# Shaping a nanobody against a sterol-binding protein

A methionine on a helix, flanked in sequence by an aspartate and a glycine, marks the site this nanobody approaches on a sterol-binding protein from Phenylobacterium. Its flexible, nonpolar side chain can adapt to the shapes around it.

Target sequence: MDGLTELTDKVRAHFSAGGASLDHSIRLDLRGEGVIRVEGATVSNAPDPADLVISVSRKDLEALAQGKLNPMTAAITGRLKVSDMGLAMSLMPQVKALLEARTGEA

Starting nanobody: EVQLVESGGGVVQPGRSLRLSCAASGFTFSSYSMHWVRQAPGKGLEWIGNIKYDGIKYYNPSLKSLVTISRDDSTNTLYLQMNSLRAEDTAIYYCARFGEELMGIDYWGKGTLVTVSS

Co-folded model of the target and the binder:
């Protein structure tokens, strides 16, 4: 199981490799394991405010990355907690890319 | 107690329109973001869209051209207008309240069944 630093490095590699740049700041809270915050192409572990906050367990993050859990279903049922459901849904491609960066290799 | 009661479901022919209502009670309706969610037989939950307390709306992009969400804070009622209904729109339609930040959907209605059938 990857630690926070390793996971953060995978997220950082994803955004540097793909030319991905978020229009909004997104903070991924890993429920006791810290946070991963992305703004533009910058990735950090500081728990700063963000336009969208997403809270998820490591188990569910892995299920999302493996395609075993649908992000929309997860958000609806509360397995993926979001600060703004409408914004999360409008940013779903960017949210999905962030959630899937965990695996890096798939 | 918080209650959400959907109505307006039934059998409807393809191509027709239908408006669903959700009567809310037990809370200050005007202070909450309200959502519509549906579940087709044997399928997972599908978010339709929301209307926030300030009137801002978001829709599932795949449904945006087919649905309109509105609210009437004077009657504590949430609405879903559906147009050009198709067989794949057959589902149980739920009214849902979005709780405080990071609480997600905290109350669900019992749902109303819409069947689109020739």
């Amino acid at each position: 199981m990857d630690g926070l630093t390793e996971l953060t490095d995978k997220v950082r590699a994803h955004f540097s490799a793909g030319g991905a740049s978020l229009d909004h700041s997104i903070r991924l809270d890993l429920r006791g394991e810290g946070v991963i915050r992305v703004e533009g192409a910058t990735v950090s572990n500081a728990p700063d405010p963000a336009d969208l906050v997403i809270s998820v367990s490591r188990k569910d993050l892995e299920a999302l990355a493996q395609g075993k859990l649908n992000p929309m279903t997860a958000a609806i049922t509360g397995r993926l907690k979001v600060s703004d459901m409408g914004l999360a849904m409008s940013l779903m491609p960017q949210v999905k890319a962030l959630l899937e960066a965990r695996t890096g290799e798939a | 107690e918080v209650q959400l009661v959907e109505s307006g479901g039934g059998v409807v022919q393809p191509g027709r329109s239908l408006r669903l209502s959700c009567a809310a009670s037990g809370f200050t309706f005007s202070s909450y973001s309200m959502h519509w969610v549906r579940q087709a037989p044997g399928k997972g939950l599908e978010w339709i869209g929301n209307i926030k307390y300030d009137g801002i709306k978001y829709y599932n992009p795949s449904l945006k051209s087919l649905v309109t969400i509105s609210r009437d804070d004077s009657t504590n009622t949430l609405y879903l207008q559906m147009n050009s209904l198709r067989a794949e729109d057959t589902a149980i339609y739920y009214c849902a309240r979005f709780g405080e930040e990071l609480m997600g959907i905290d109350y669900w209605g019992k749902g109303t069944l819409v069947t689109v059938s020739s």

Numbering runs sequentially along each chain rather than following an antibody scheme. None of these binders has been made or tested, so all structures and binding effects are predictions.

The methionine is target M85, which initially meets binder H35 and F98. Binder framework residues V37, L45, W47 and W108 gather around target I76, while the CDR2 and CDR3 loops reach along the target from K81 to S90. Each variant makes replacements in the incumbent, the best nanobody so far.

1. What happens when Y58T in CDR2 and F98V in CDR3 exchange aromatic rings for short, branched side chains? Result: Predicted affinity falls sharply. In the incumbent, Y58 lies against target G86, L87 and S90, and F98 against target M85. The variant has no reliable bound pose. Lost ring surface is a plausible cause, but the two effects cannot be separated.

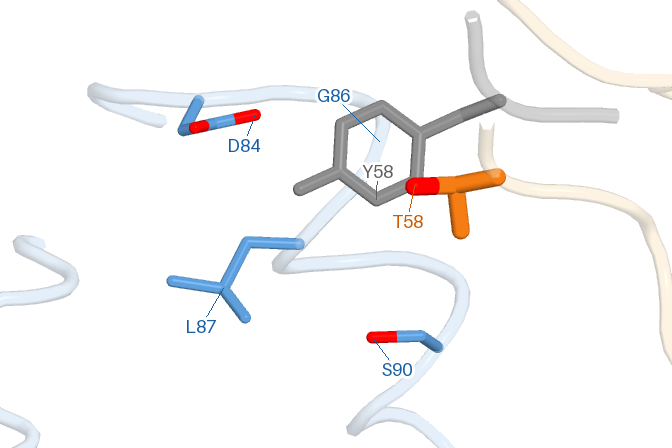
Y58T is shown with the old side chain in gray, the new one in orange, and target D84, G86, L87 and S90 in blue. Each close-up shows one of several predicted models, with close polar atoms joined by dashes; the text counts only contacts that most of the models share.

2. How does the binder respond to H35W in CDR1 with K52D in CDR2? Result: It becomes a far poorer predicted binder. The original H35 touches target M85, and K52 forms a salt bridge with target D84. The new contacts are uncertain, but aspartate could repel D84, and tryptophan may crowd the methionine.

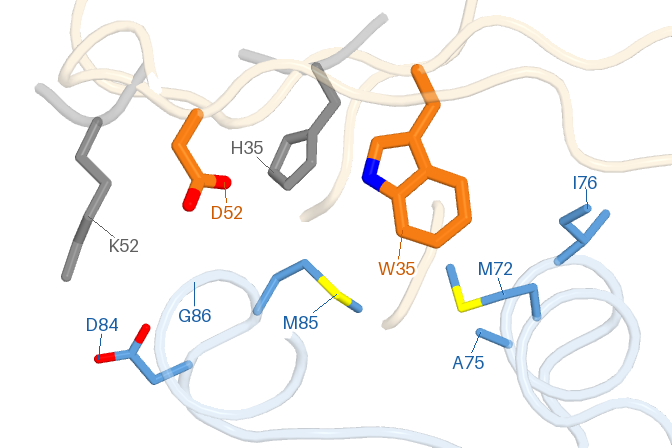
H35W and K52D appear with target M72, I76, D84 and M85.

3. What follows from two conservative CDR3 replacements, F98Y and I105V? Result: Predicted affinity decreases. Tyrosine adds a hydroxyl to the ring beside target M85, while valine shortens a residue that only grazes target I76 and M85. Both could weaken nonpolar packing, although the variant cannot be placed well enough to tell.

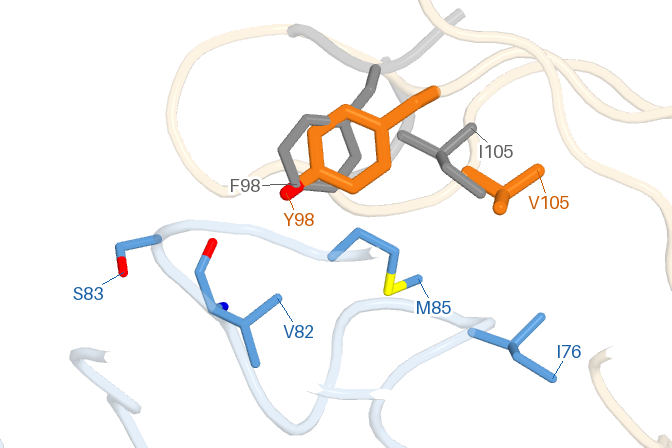
F98Y and I105V are drawn with target I76, V82, S83 and M85.

4. How does Y58I fare alongside F98N? Result: The pair is predicted to impair binding severely. Isoleucine is nonpolar but lacks the flat face that tyrosine presents to target G86, and asparagine puts a small polar group where phenylalanine meets target M85. Without a dependable pose, either explanation remains an inference.

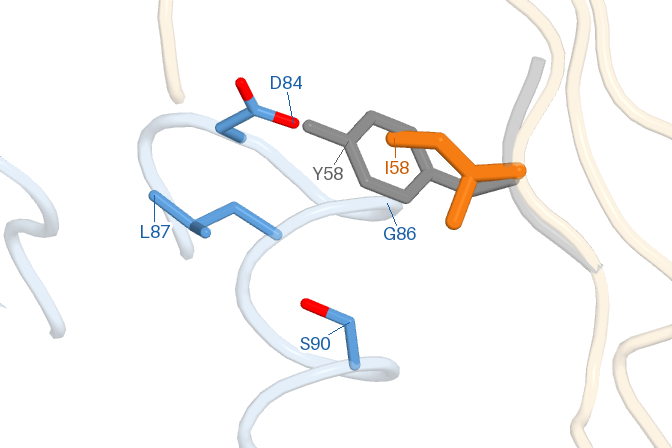
Y58I is laid onto the earlier design's pose beside target D84, G86, L87 and S90.

5. What if both replacements lie in CDR2, as with N50T and Y58L? Result: This variant is far inferior by the score. The original N50 only brushes target G86, whereas Y58 covers that part of the helix. Losing the tyrosine therefore seems the likelier cause, though no trustworthy pose confirms it.

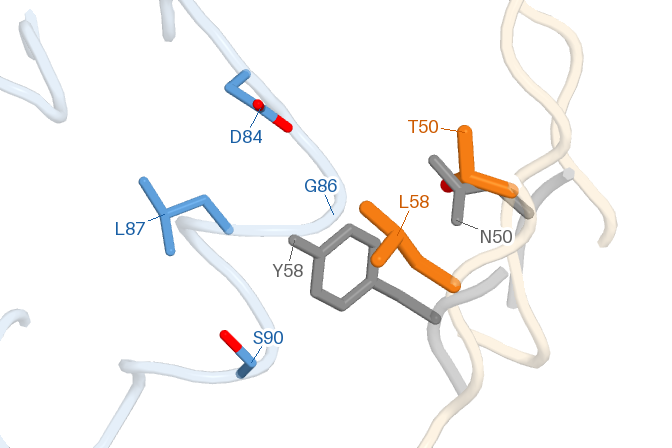
Y58L and N50T are shown with target D84, G86, L87 and S90.

6. What do N50S and Y58K do at the same positions? Result: Predicted affinity falls. Serine shortens a marginal contact residue, and lysine substitutes a flexible, charged chain for the ring against target G86, L87 and S90. That uncharged patch may suit lysine poorly, but the new arrangement is unresolved.

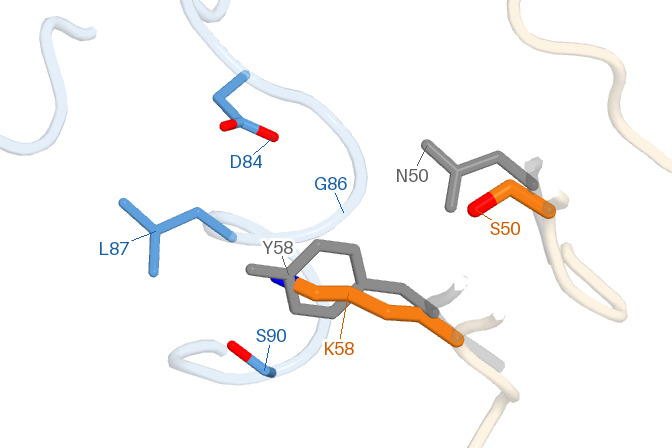
Y58K and N50S appear beside target D84, G86, L87 and S90.

7. How do N50Q and K52Y perform with Y58 left in place? Result: Predicted affinity decreases steeply. Glutamine lengthens the side chain near target G86, and neutral tyrosine cannot reproduce the lysine's salt bridge to target D84. The missing charge pair is a reasonable suspect, although the pose is uncertain. The starting design remains the incumbent.

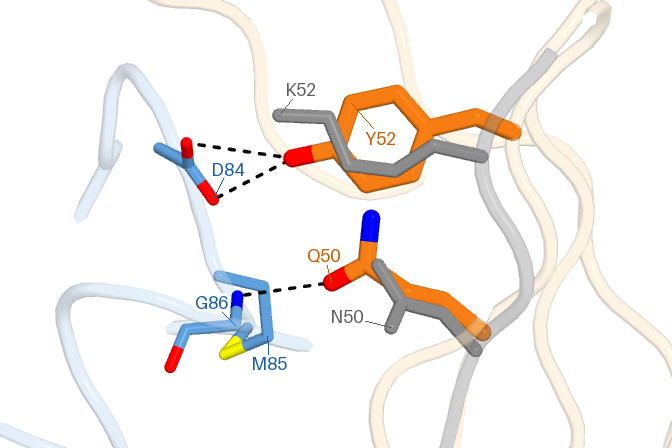
N50Q and K52Y are drawn with target D84, M85 and G86.

8. What comes of Y53S in CDR2 together with I105L in CDR3? Result: Predicted affinity rises, and both replacements carry forward. Where I105 only skims target I76 and M85, L105 settles against M85. Leucine branches farther from the backbone, which may fit the methionine more closely. Binder position 53 makes no lasting target contact before or after, though an indirect contribution is possible.

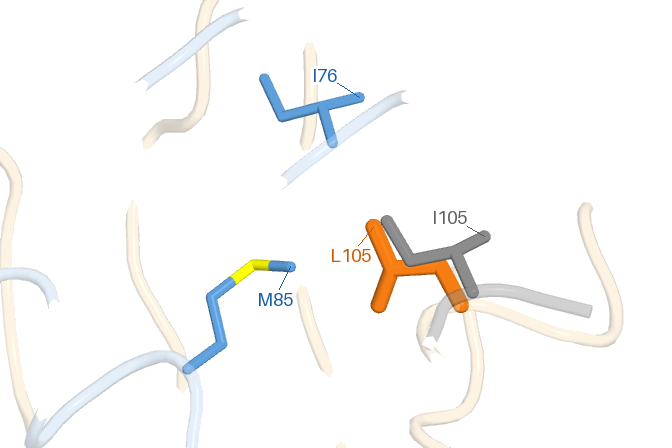
I105L is shown with target I76 and M85.

9. How does the new incumbent take H35E in CDR1 and K57I in CDR2? Result: The variant is a better predicted binder and becomes the incumbent. E35 rests against target M85 as histidine does, and neither residue at binder position 57 steadily touches the target. The contacts do not explain the gain.

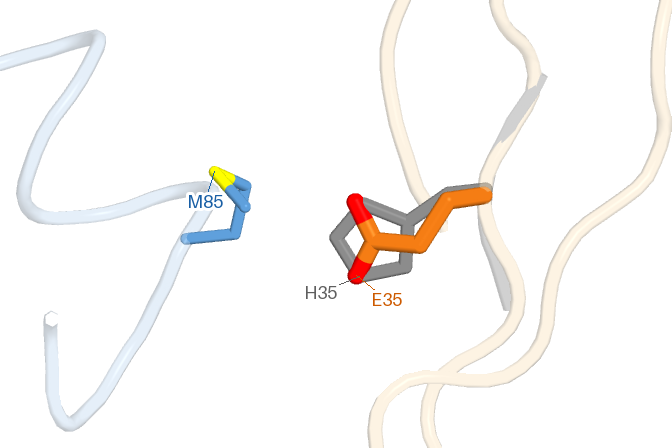
H35E appears beside target M85.

10. What is the effect of the serines introduced by N50S and K52S? Result: They are predicted to impair binding. Binder position 50 keeps a faint contact with target G86 but no longer brushes M85. S52 gives up the salt bridge to target D84 and finds no steady partner, again suggesting that the lysine's charge and reach matter.

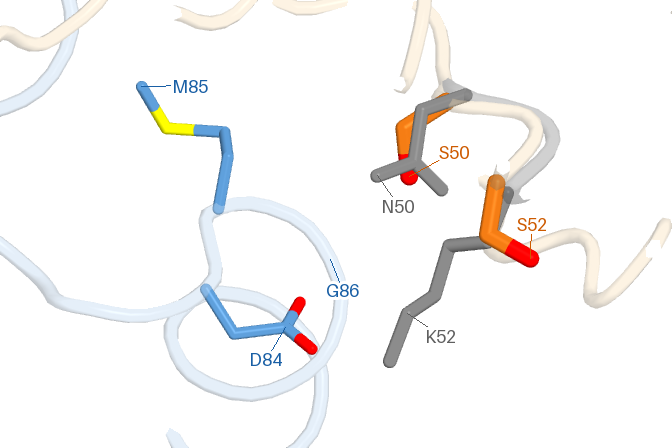
N50S and K52S are shown with target D84, M85 and G86.

11. What happens when N50T accompanies a different ring, Y58H? Result: The variant is inferior by the score. T50 presses against target G86 and hydrogen-bonds to its backbone. However, H58 keeps target G86 and S90 while losing L87, and binder W47 loses its packing against target M85. The added hydrogen bond apparently does not repay the lost nonpolar contact.

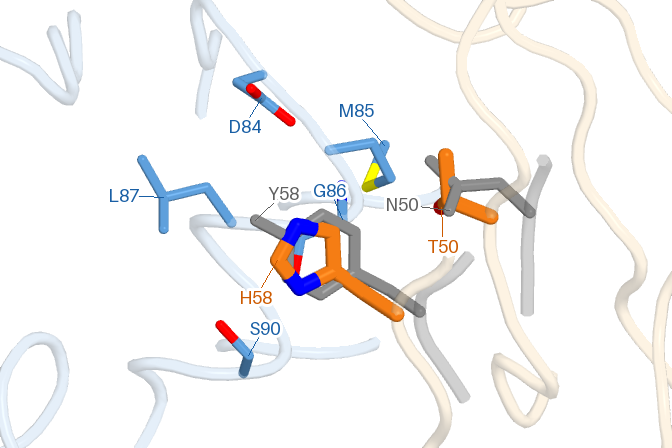
Y58H and N50T are drawn with target D84, M85, G86, L87 and S90.

12. How does a charge reversal, E35R, combine with Y58L? Result: Predicted affinity falls a long way. No reliable pose emerges. Arginine may be too large for the space beside target M85, as tryptophan may be, but leucine also removes the ring from the target helix, so the blame cannot be assigned.

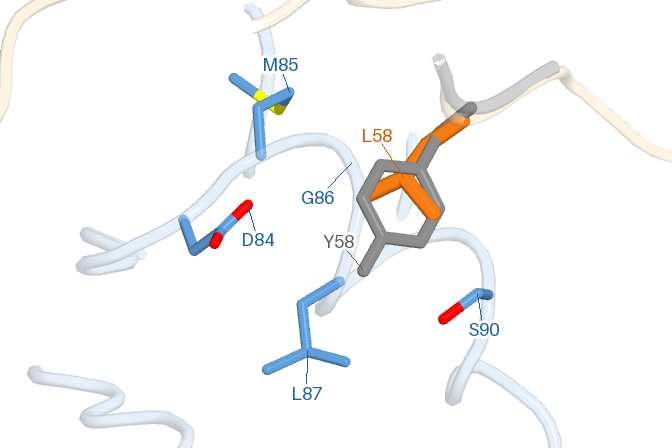
Y58L is overlaid on the earlier design's pose with target D84, M85, G86, L87 and S90.

13. What about flexible Y58M paired with the shorter L105V? Result: This is a poorer predicted binder. M58 retains target G86 but loses L87 and S90. V105 only grazes target I76 and M85, both of which L105 packs against in this incumbent, and binder F98 loses contact with target D84. Thinner packing at both positions probably contributes.

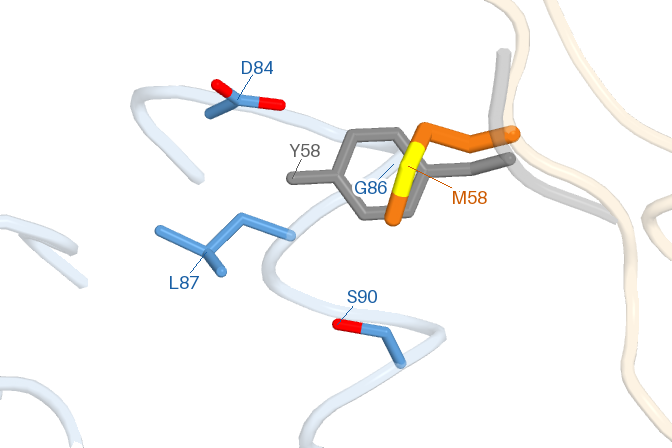
Y58M appears with target D84, G86, L87 and S90.

14. What happens when E35H restores histidine and L102R puts a charge into CDR3? Result: Predicted affinity increases, and both replacements are kept. H35 maintains the contact with target M85. L102 lies against target K81, V82 and S83, but R102 scarcely reaches K81. Instead, neighboring binder M103 packs against K81 and V82 and forms a backbone-to-backbone hydrogen bond with V82. This handover may outweigh the contacts lost between binder W47 and target M85 and between binder F98 and target D84, though neither replacement is tried alone.

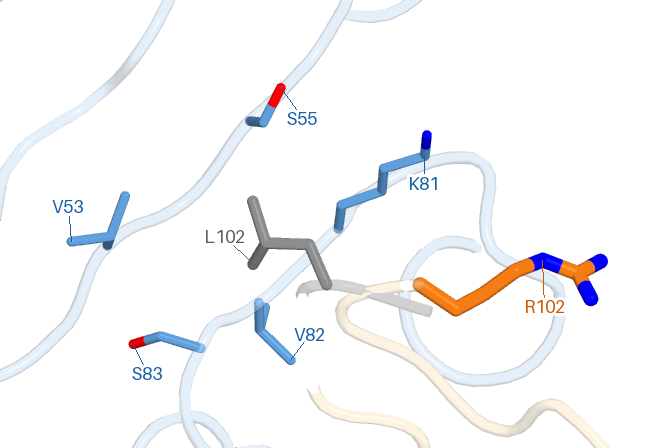
L102R is shown with target V53, S55, K81, V82 and S83.

15. How does CDR3 respond to F98A and M103I? Result: The pair is predicted to impair binding greatly. In the incumbent, F98 covers target V82, S83 and M85, while M103 meets target V53, K81, V82 and S83. A98 has no steady contact, and I103 merely brushes target T77 and G78, losing the hydrogen bond to V82. The pose shifts, and binder V37 and W47 leave target I76. Binder P61 gains packing against target S90, and binder L105 gains a backbone hydrogen bond with I76, but these evidently do not compensate.

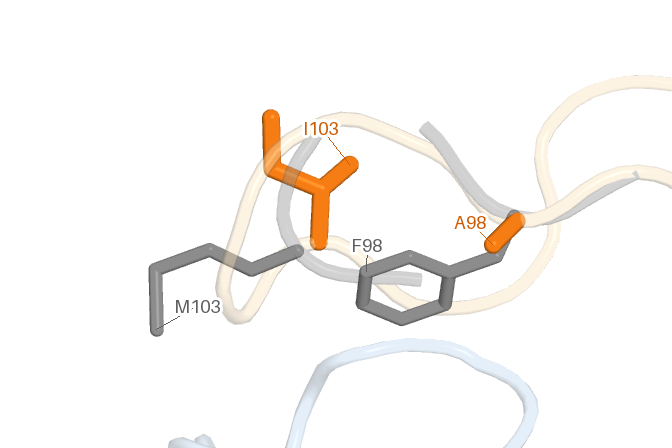
M103I and F98A are shown with the old binder laid onto the new pose and no target residue near enough to draw.

16. What do an acid and a larger ring, N50D and Y58W, bring to CDR2? Result: Predicted affinity decreases, so the incumbent stays. D50 hydrogen-bonds to the backbone of target G86 but places a negative charge near target D84. W58 touches target G86 and S90 yet misses L87. Repulsion and a poorer ring fit may both count, even though binder W47 regains target M85.

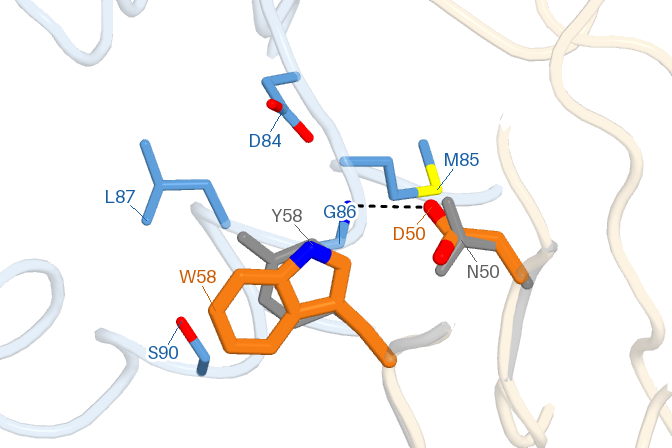
Y58W and N50D are drawn with target D84, M85, G86, L87 and S90.

The best design overall is variant 14, which carries Y53S, K57I, L102R and I105L, with position 35 back at its original histidine. Its predicted affinity is far above that of the start, and its interface is modelled with confidence.

Final nanobody: EVQLVESGGGVVQPGRSLRLSCAASGFTFSSYSMHWVRQAPGKGLEWIGNIKSDGIIYYNPSLKSLVTISRDDSTNTLYLQMNSLRAEDTAIYYCARFGEERMGLDYWGKGTLVTVSS

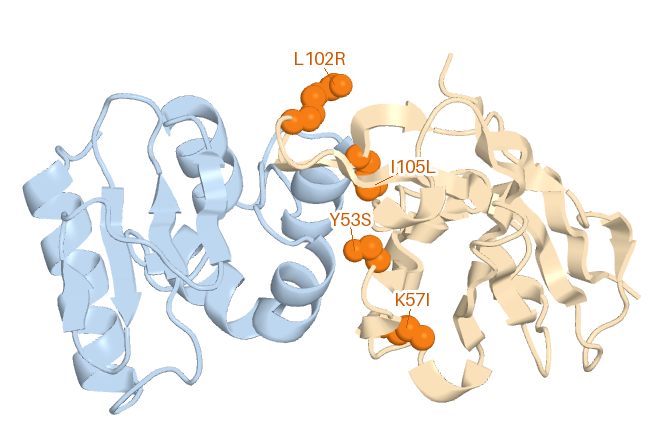
The final complex is shown with the target in pale blue, the binder in pale orange, and side chains that differ from the start as orange spheres.

Against this target, the predictions favor close, largely nonpolar packing around target M85 and I76. Binder F98, L105 and H35 surround the methionine, and glutamate is also tolerated at position 35. Binder V37, L45, W47 and W108 cover the isoleucine, although no variant tests alternatives there. In CDR2, the preferred residues are lysine at 52, to pair with target D84, and tyrosine at 58, to span target G86, L87 and S90. In CDR3, with arginine at 102, the unbranched M103 lies against target V53 and K81 to S83 while its backbone bonds to V82.

The predictions disfavor removing the positive charge at binder position 52, adding an acid at 50, replacing Y58 or F98 even with other rings, and using tryptophan or arginine at 35, isoleucine at 103 or valine at 105. Because every replacement comes with a partner, these preferences are inferences, best supported where they recur at positions 52, 58 and 98.